Student: The target is a thioredoxin family protein from Bdellovibrionales: MALHPIFQDFPMPQLRPQNFDEFTQTDDGKIVAVFFWGHNCPNCDVAKRMIHQEMESYRAFGFQWYHVNTYEDADLGTRFGLHGIPTFLFFKNRRLLGRATSFPGHDEFLGVLETLRKKHA

The starting binder is this nanobody: QVQLVESGGGLVQPGGSLRLSCVASGFTISGYAMNWFRQAPGKEREFVAGVTGRYGITYYADSVKGRFTVSRDDAKNTVYLQMNSLKPEDTGVYYCKRALSFSYPPLWGQGTQVTVSS

Predicted complex (target, then binder):
Amino acid sequence: MALHPIFQDFPMPQLRPQNFDEFTQTDDGKIVAVFFWGHNCPNCDVAKRMIHQEMESYRAFGFQWYHVNTYEDADLGTRFGLHGIPTFLFFKNRRLLGRATSFPGHDEFLGVLETLRKKHA
Amino acid sequence: QVQLVESGGGLVQPGGSLRLSCVASGFTISGYAMNWFRQAPGKEREFVAGVTGRYGITYYADSVKGRFTVSRDDAKNTVYLQMNSLKPEDTGVYYCKRALSFSYPPLWGQGTQVTVSS
């Protein structure tokens, strides 16, 4: 399947097992958001579409975004104990801050991001 | 009959202030994320500021952070953009937007002109 245009347009580079730690365990003070998705996942498709259509709102939070295709890289899903997709993992200063285990819709998800930003600024 | 109408634009000197209003009709803004965008001549429309519907969380483009304040008054069905320390780069047509939700596509207003010139 072709990748959704959001990954190029946002952008959200892909992470693989080999580079995951390099990009998620940084000391630059930015929150890193990792979007775990896979094929045949309607809720992932909703997340991609809504985030893409409202892209500038998400970019305004100043997070660094990446994606993981769990169909290609199942080891990363296993490593973090994912029970489903979409899942979003959030990191800062080498620490896992938390996770969102679904996509709750645009307005609600912006609330999740701001809570993280305020709590871990 | 569902619409957003912006007002409050005008000509202002650099360093000046303006307050834009966006009044919704045909629906209530409660529960919807609301945004401001702007468009200068020959440029693409760019995000300026937003406020979420449920929790009232505000967020801003880097170029306006610290100078602009977005707010909402759900009882008046109105979103505001307070613009301080205006610069010539802020010149453009300012649009109010109801953001995408599970129930509705985005809705755009008609825009109001802001010109910052000495």

Where do they meet?

Tutor: Mostly on target helices, across V46 to F61 and P104 to R117. Numbering is sequential along each chain, without an antibody scheme. The binder's CDR2 lies along target D107 to E114, its CDR3 covers target M50 and E54, and its framework F47 rests on target E56 and A60. All structures and effects here come from computational prediction, not measurement.

Student: With the starting binder as the reference, what is expected of Y32A/T52V?

Tutor: Binding is likely much impaired. In the reference, binder Y32 grazes target D107 and T52 rests against target L110. The variant cannot be placed reliably, so its contacts are unknown.

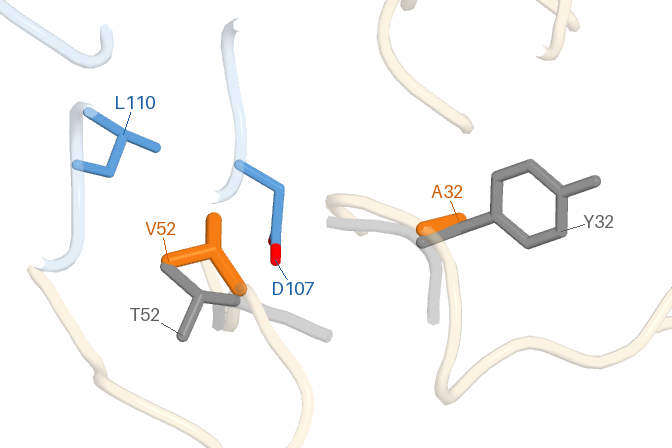
T52V/Y32A overlaid on the reference pose near target D107 and L110, with old side chains gray, new ones orange and target residues blue. Each close-up shows one of several predicted models, with close polar atoms joined by dashes; the text follows the consensus of the predictions, so the two can differ.

Student: Is G53T/R54F/S101D likely to reinforce the interaction?

Tutor: No, it is likely badly undermined, with no dependable pose. Binder G53 and R54 make backbone hydrogen bonds to target D107, while S101 brushes target M50. Phenylalanine cannot keep R54's salt bridge to target E108, which may contribute.

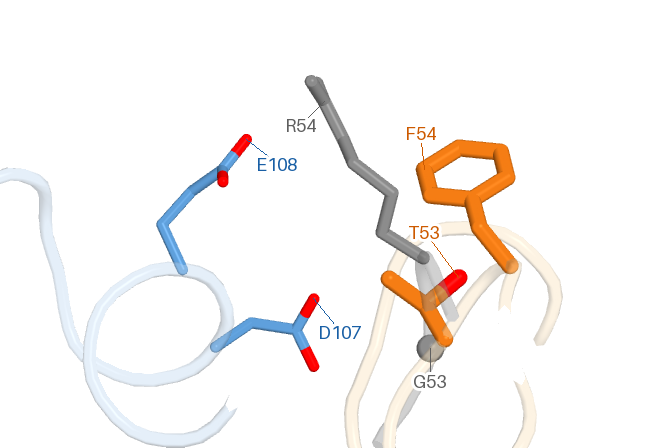
G53T/R54F overlaid on the reference pose beside target D107 and E108.

Student: How does G53N/I57V/S101N fare?

Tutor: It is predicted to fare worse, and its placement is uncertain. Valine shortens binder I57, which lies against target G111 and E114. Asparagine at 53 may also restrict the backbone that bonds to target D107.

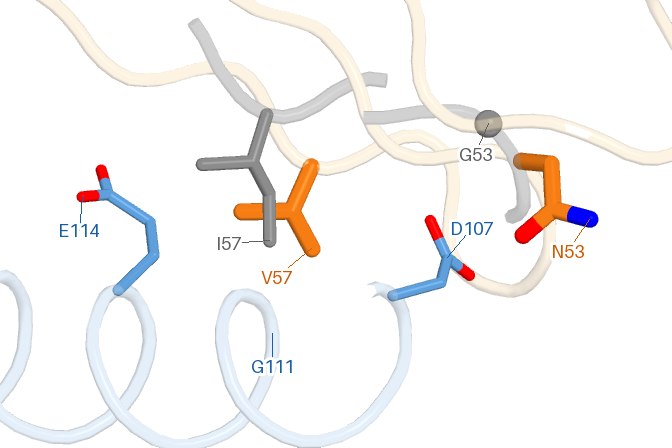
G53N/I57V with target D107, G111 and E114.

Student: Does T52F/G53V/Y59W retain the reference's binding?

Tutor: It is expected to fall far short, without a trustworthy pose. Binder T52 and Y59 both touch target L110, and Y59 also meets target S57 and F61. All three substitutions add bulk, so crowding is plausible.

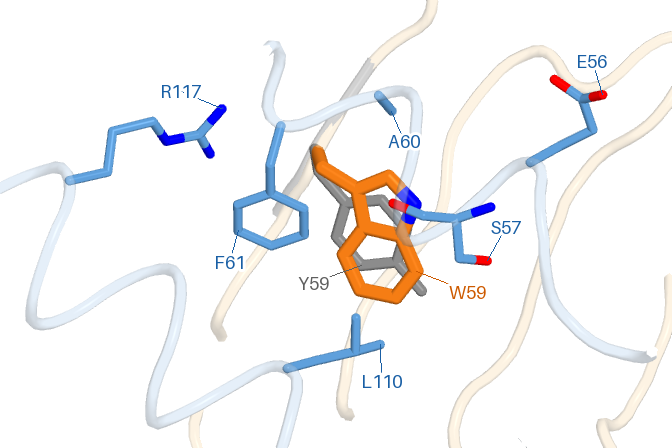
Y59W overlaid on the reference pose near target S57, F61 and L110.

Student: What is the outlook for L100F/F102N?

Tutor: Binding is likely impaired, and the new contacts are unresolved. Binder L100 sits against target M50, Q53 and E54, while F102 covers target V46, M50, P104 and G105. Polar asparagine seems poorly suited to that second, largely nonpolar patch.

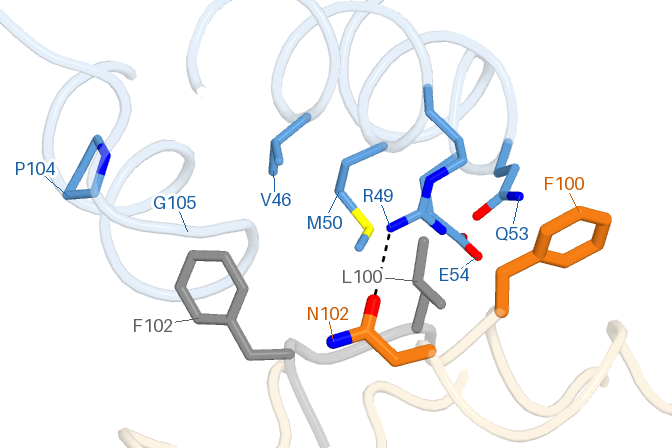
L100F/F102N with target V46, M50, E54 and P104.

Student: Would T52K/K97H strengthen the interaction?

Tutor: No, it is likely greatly weakened, with no settled pose. Binder K97 forms a salt bridge with target E54, which the shorter, mostly neutral histidine would struggle to keep. Lysine at 52 also brings charge near the hydrophobic target L110.

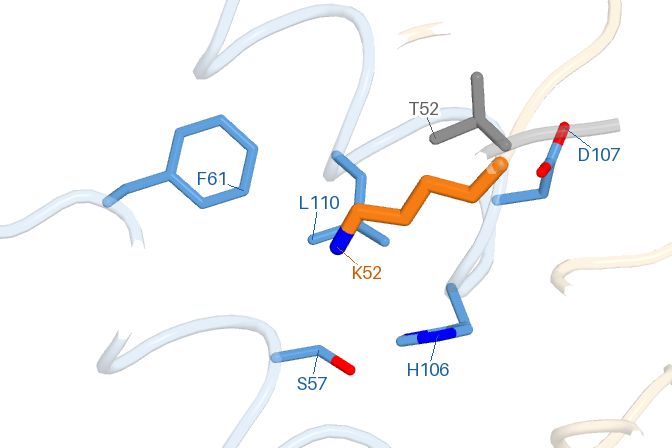
T52K overlaid on the reference pose near target D107 and L110.

Student: How does R54K/I57L/L100F compare?

Tutor: It fares worse in the prediction and cannot be positioned with confidence. The substitutions preserve charge or hydrophobicity, so shape may matter where binder R54 meets target E108, I57 meets target G111, or L100 meets target M50.

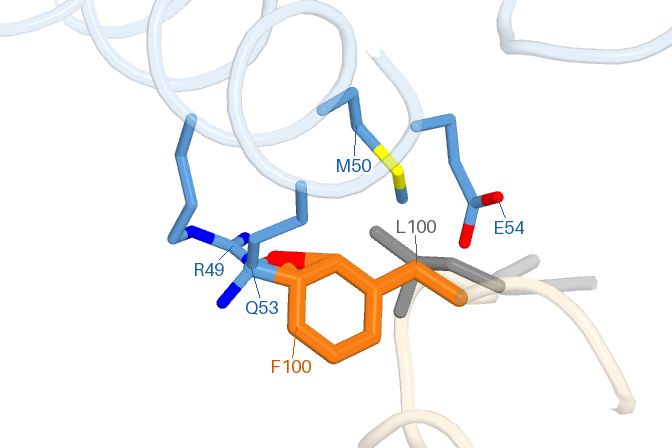
L100F with target R49, M50, Q53 and E54.

Student: Does Y55R/A99P exceed, match or fall short of the reference?

Tutor: Its predicted binding exceeds it, making this the new reference. Binder Y55 only grazes target E108, whereas R55 lies against target G111 and hydrogen bonds to that residue's backbone and to target T115. Proline at 99 turns a glancing contact with target E54 into packing. Binder L100 stops packing against E54 but gains a backbone hydrogen bond to target H106. Arginine's reach or proline's rigidity could be responsible.

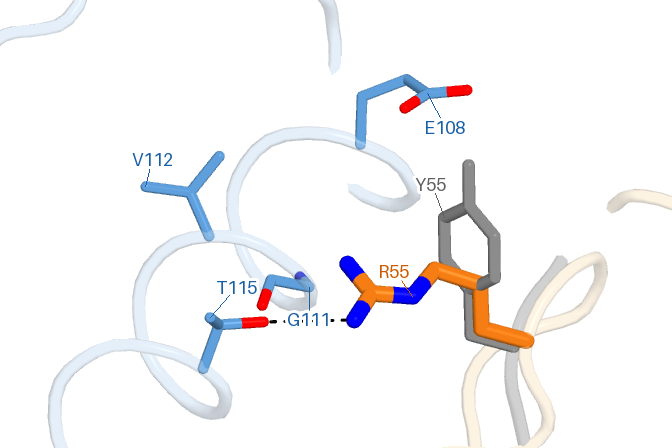
Y55R with target E108, G111 and T115.

Student: What should we expect from Y59F/P99Q/F102D?

Tutor: Binding is likely severely impaired, and no reliable pose emerges. Binder Y59 loses its hydroxyl near target S57, and P99 loses its ring beside target E54. Aspartate replaces the aromatic F102 against target M50, P104 and G105, where burying charge is probably costly.

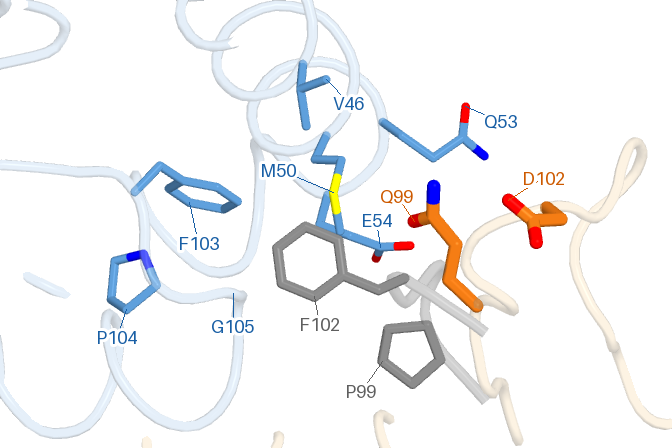
P99Q/F102D overlaid on the reference pose near target M50, E54 and P104.

Student: Is the interaction reinforced by A33T/P99A/L100V?

Tutor: Yes, likely reinforced, and this becomes the reference. Binder T33 keeps alanine's backbone hydrogen bond to target D107, adds another bond to it, and packs against target H106, as suits a side chain with both hydroxyl and methyl groups. V100 packs against target M50, E54 and H106, where leucine meets M50 and Q53, though the backbone bond to H106 goes. Position 99 returns to a lightly touching alanine. Binder R55 trades its hydrogen bonds to target G111 and T115 for a salt bridge to target E108. No substitution can be credited alone.

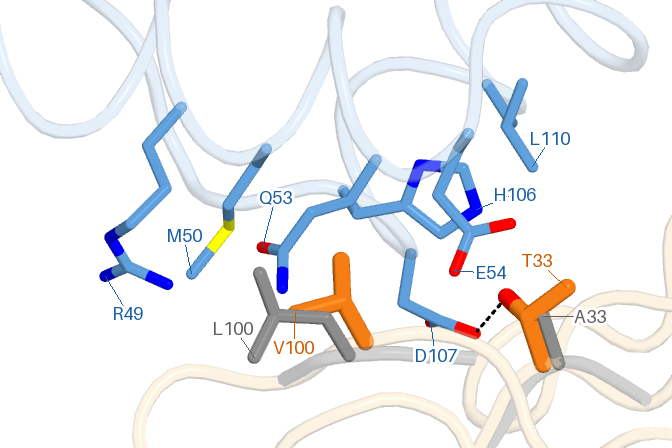
A33T/L100V with target M50, E54, H106 and D107.

Student: How does I57H/V100L fare against that?

Tutor: It is predicted to fare far worse. Binder H57 still touches target G111 and E114, and L100 keeps valine's partners while adding target Q53. Binder R55 loses its salt bridge to target E108, but the contacts otherwise explain little of the drop.

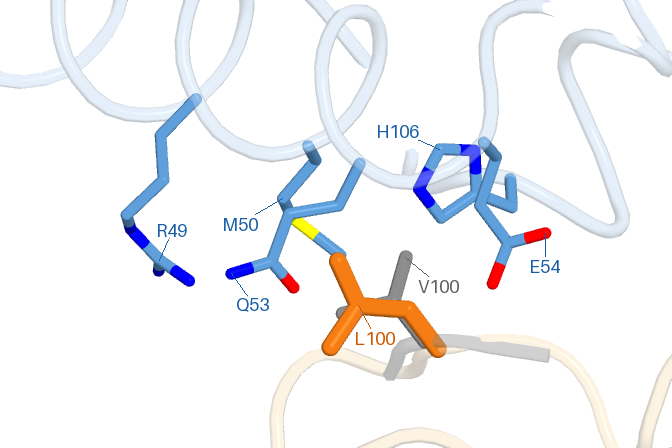
V100L with target M50, Q53, E54 and H106.

Student: Does N35P/V100I/P106V retain binding?

Tutor: It likely falls far short, and its pose is unresolved. Proline cannot supply binder N35's hydrogen bond to target S57 and may distort the strand. Changing V100 and P106, both near target E54, could contribute too.

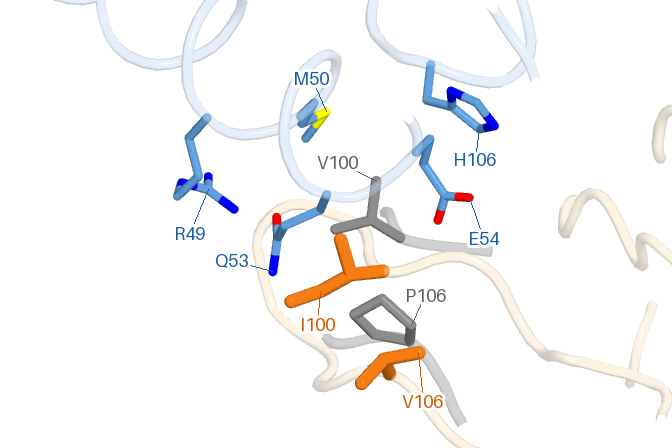
V100I/P106V overlaid on the reference pose near target M50, Q53 and E54.

Student: What is the expected outcome of K97R/A99L?

Tutor: Binding is likely much impaired. Binder R97 keeps the salt bridge to target E54 and adds a hydrogen bond to target Q53's backbone, while L99 packs against target E54 and H106, which alanine only brushes. However, binder T33 loses its packing with target H106, and Y59 with target L110. Extra bulk here may unseat the other loops.

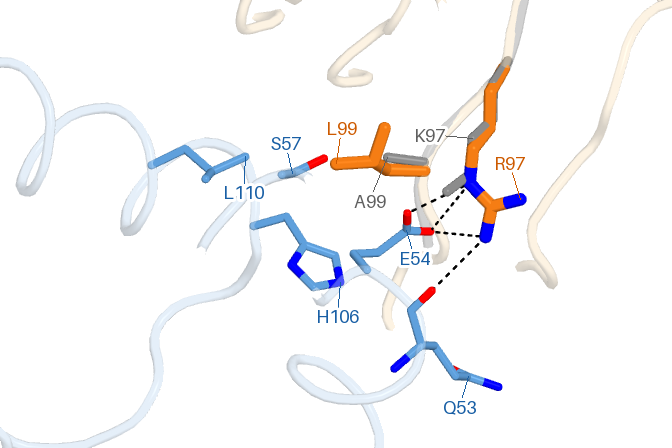
K97R/A99L with target Q53, E54 and H106.

Student: Would T52S/R55Y/V100P reinforce the interaction?

Tutor: No, it is likely strongly undermined. Binder position 52 remains marginal, and Y55 replaces the salt bridge to target E108 with packing and a hydrogen bond. P100 loses the backbone bond to target E54, consistent with proline's missing amide hydrogen. Binder T33 also loses target H106 and D107, and new contacts around target Q53 and E54 apparently cannot compensate.

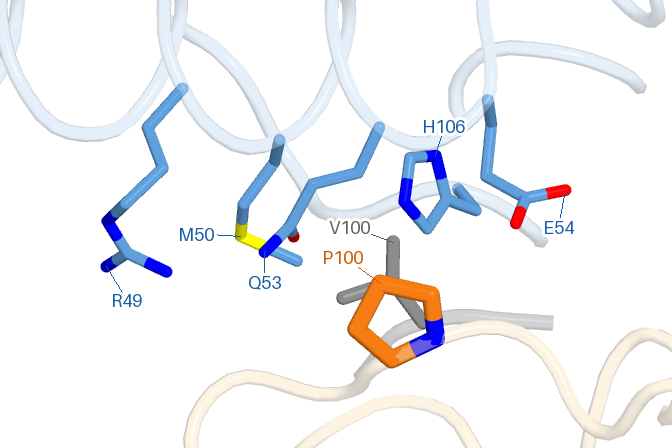
V100P with target M50, Q53, E54 and H106.

Student: How does G53P/R54L do?

Tutor: It fares far worse in the prediction. Both backbone hydrogen bonds to target D107 disappear: binder P53 merely rests against it, and L54 has no stable contact. Binder T33 also leaves target H106. This suggests that the CDR2 backbone's shape matters for holding the aspartate.

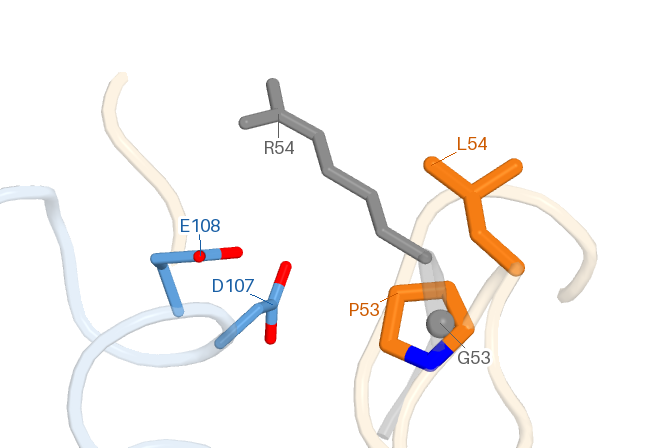
G53P/R54L with target D107 and E108.

Student: Does T52S/A99S/V100M match the reference?

Tutor: Its expected binding falls far short. Binder S52 only skims target D107, S99 gains a hydrogen bond to target H106, and M100 adds target R49 and Q53 while leaving H106. Binder T33 loses its backbone bond to target D107, perhaps outweighing the gains.

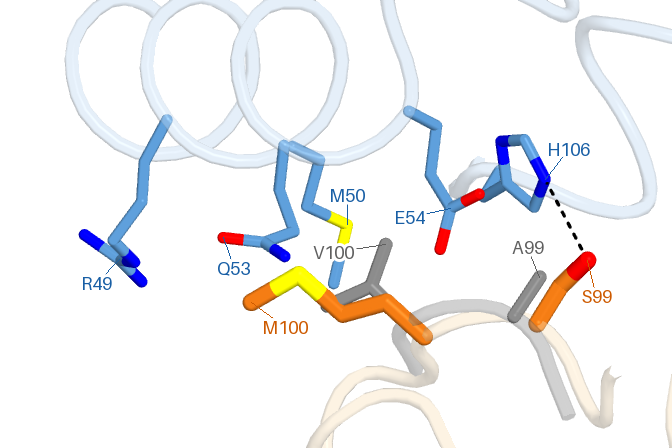
A99S/V100M with target R49, Q53, E54 and H106.

Student: What is predicted for T33Y/R55L?

Tutor: Binding is likely greatly impaired, with no credible placement. Tyrosine may be too large for binder T33's spot beside target H106 and D107, and leucine cannot form R55's salt bridge to target E108.

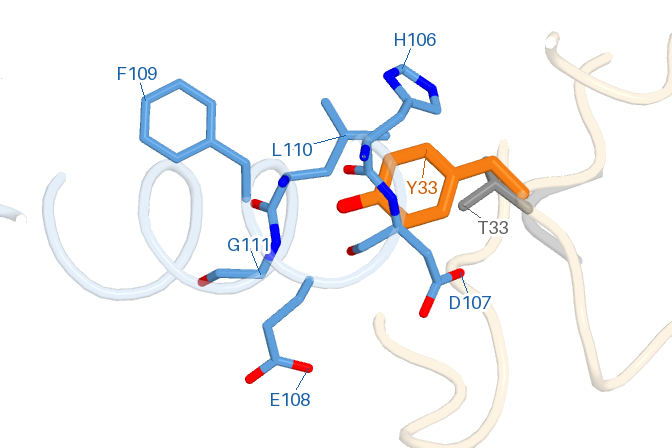
T33Y overlaid on the reference pose near target H106 and D107.

Student: Is G53T/R54K/A99E likely to strengthen binding?

Tutor: No, it likely weakens it sharply, leaving the pose uncertain. Binder G53 and R54 supply backbone bonds to target D107 that threonine might disturb, and glutamate at 99 could repel target E54.

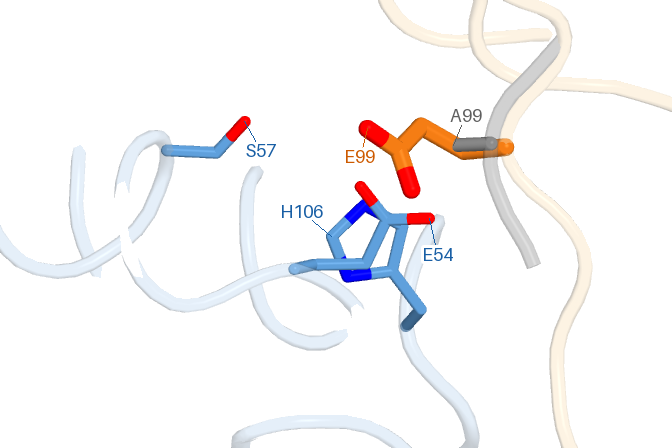
A99E overlaid on the reference pose near target E54, S57 and H106.

Student: How does G31N/V100M/P106V fare?

Tutor: It is predicted to fare far worse. Binder N31 loses glycine's faint contact with target D107, V106 packs against target Q53, and M100 shifts its packing from target E54 and H106 to Q53. Binder A99 and F102 gain contacts, but T33 loses target H106 and its backbone bond to target D107, which may matter more.

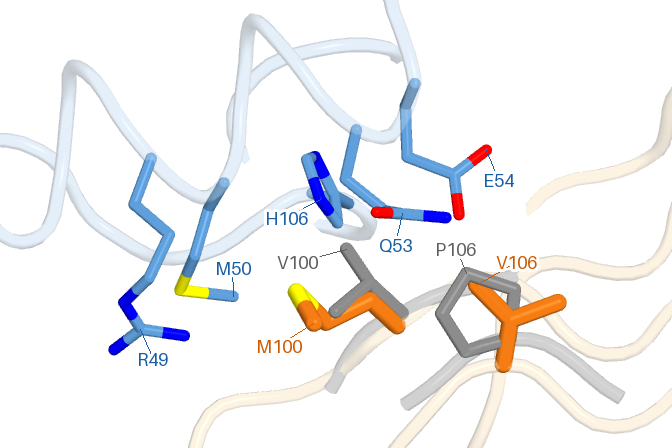
V100M/P106V with target M50, Q53, E54 and H106.

Student: Which design is best overall?

Tutor: The one carrying A33T/Y55R/L100V. Its predicted binding is far better than the start's, with moderate confidence in the modelled interface. Its sequence is: QVQLVESGGGLVQPGGSLRLSCVASGFTISGYTMNWFRQAPGKEREFVAGVTGRRGITYYADSVKGRFTVSRDDAKNTVYLQMNSLKPEDTGVYYCKRAVSFSYPPLWGQGTQVTVSS

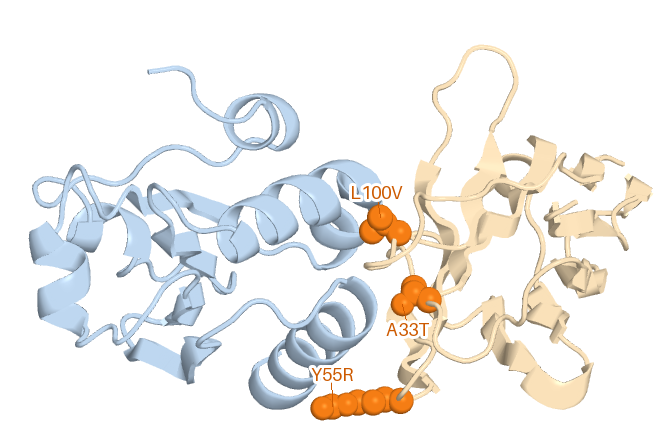
The final complex, with the target pale blue, the binder pale orange and side chains that differ from the start as orange spheres.

Student: What does this target want from a binder?

Tutor: The substitutions come in groups, so individual preferences are inferences. The predictions favor surrounding target D107 with hydrogen bonds, from threonine at binder 33 and the backbone of binder G53 and R54. They favor positive partners for the target's glutamates, with binder R55 at E108 and binder K97 at E54. Around target M50, they favor compact valine at binder 100 and aromatic F102, while binder F47, I57 and Y59 cover the helices and N35 bonds to target S57.

They disfavor variants that replace binder G53, make 102 polar, or add bulk around 97 to 100. Above all, they discourage gaining CDR3 contacts at the expense of binder T33's contacts with target H106 and D107.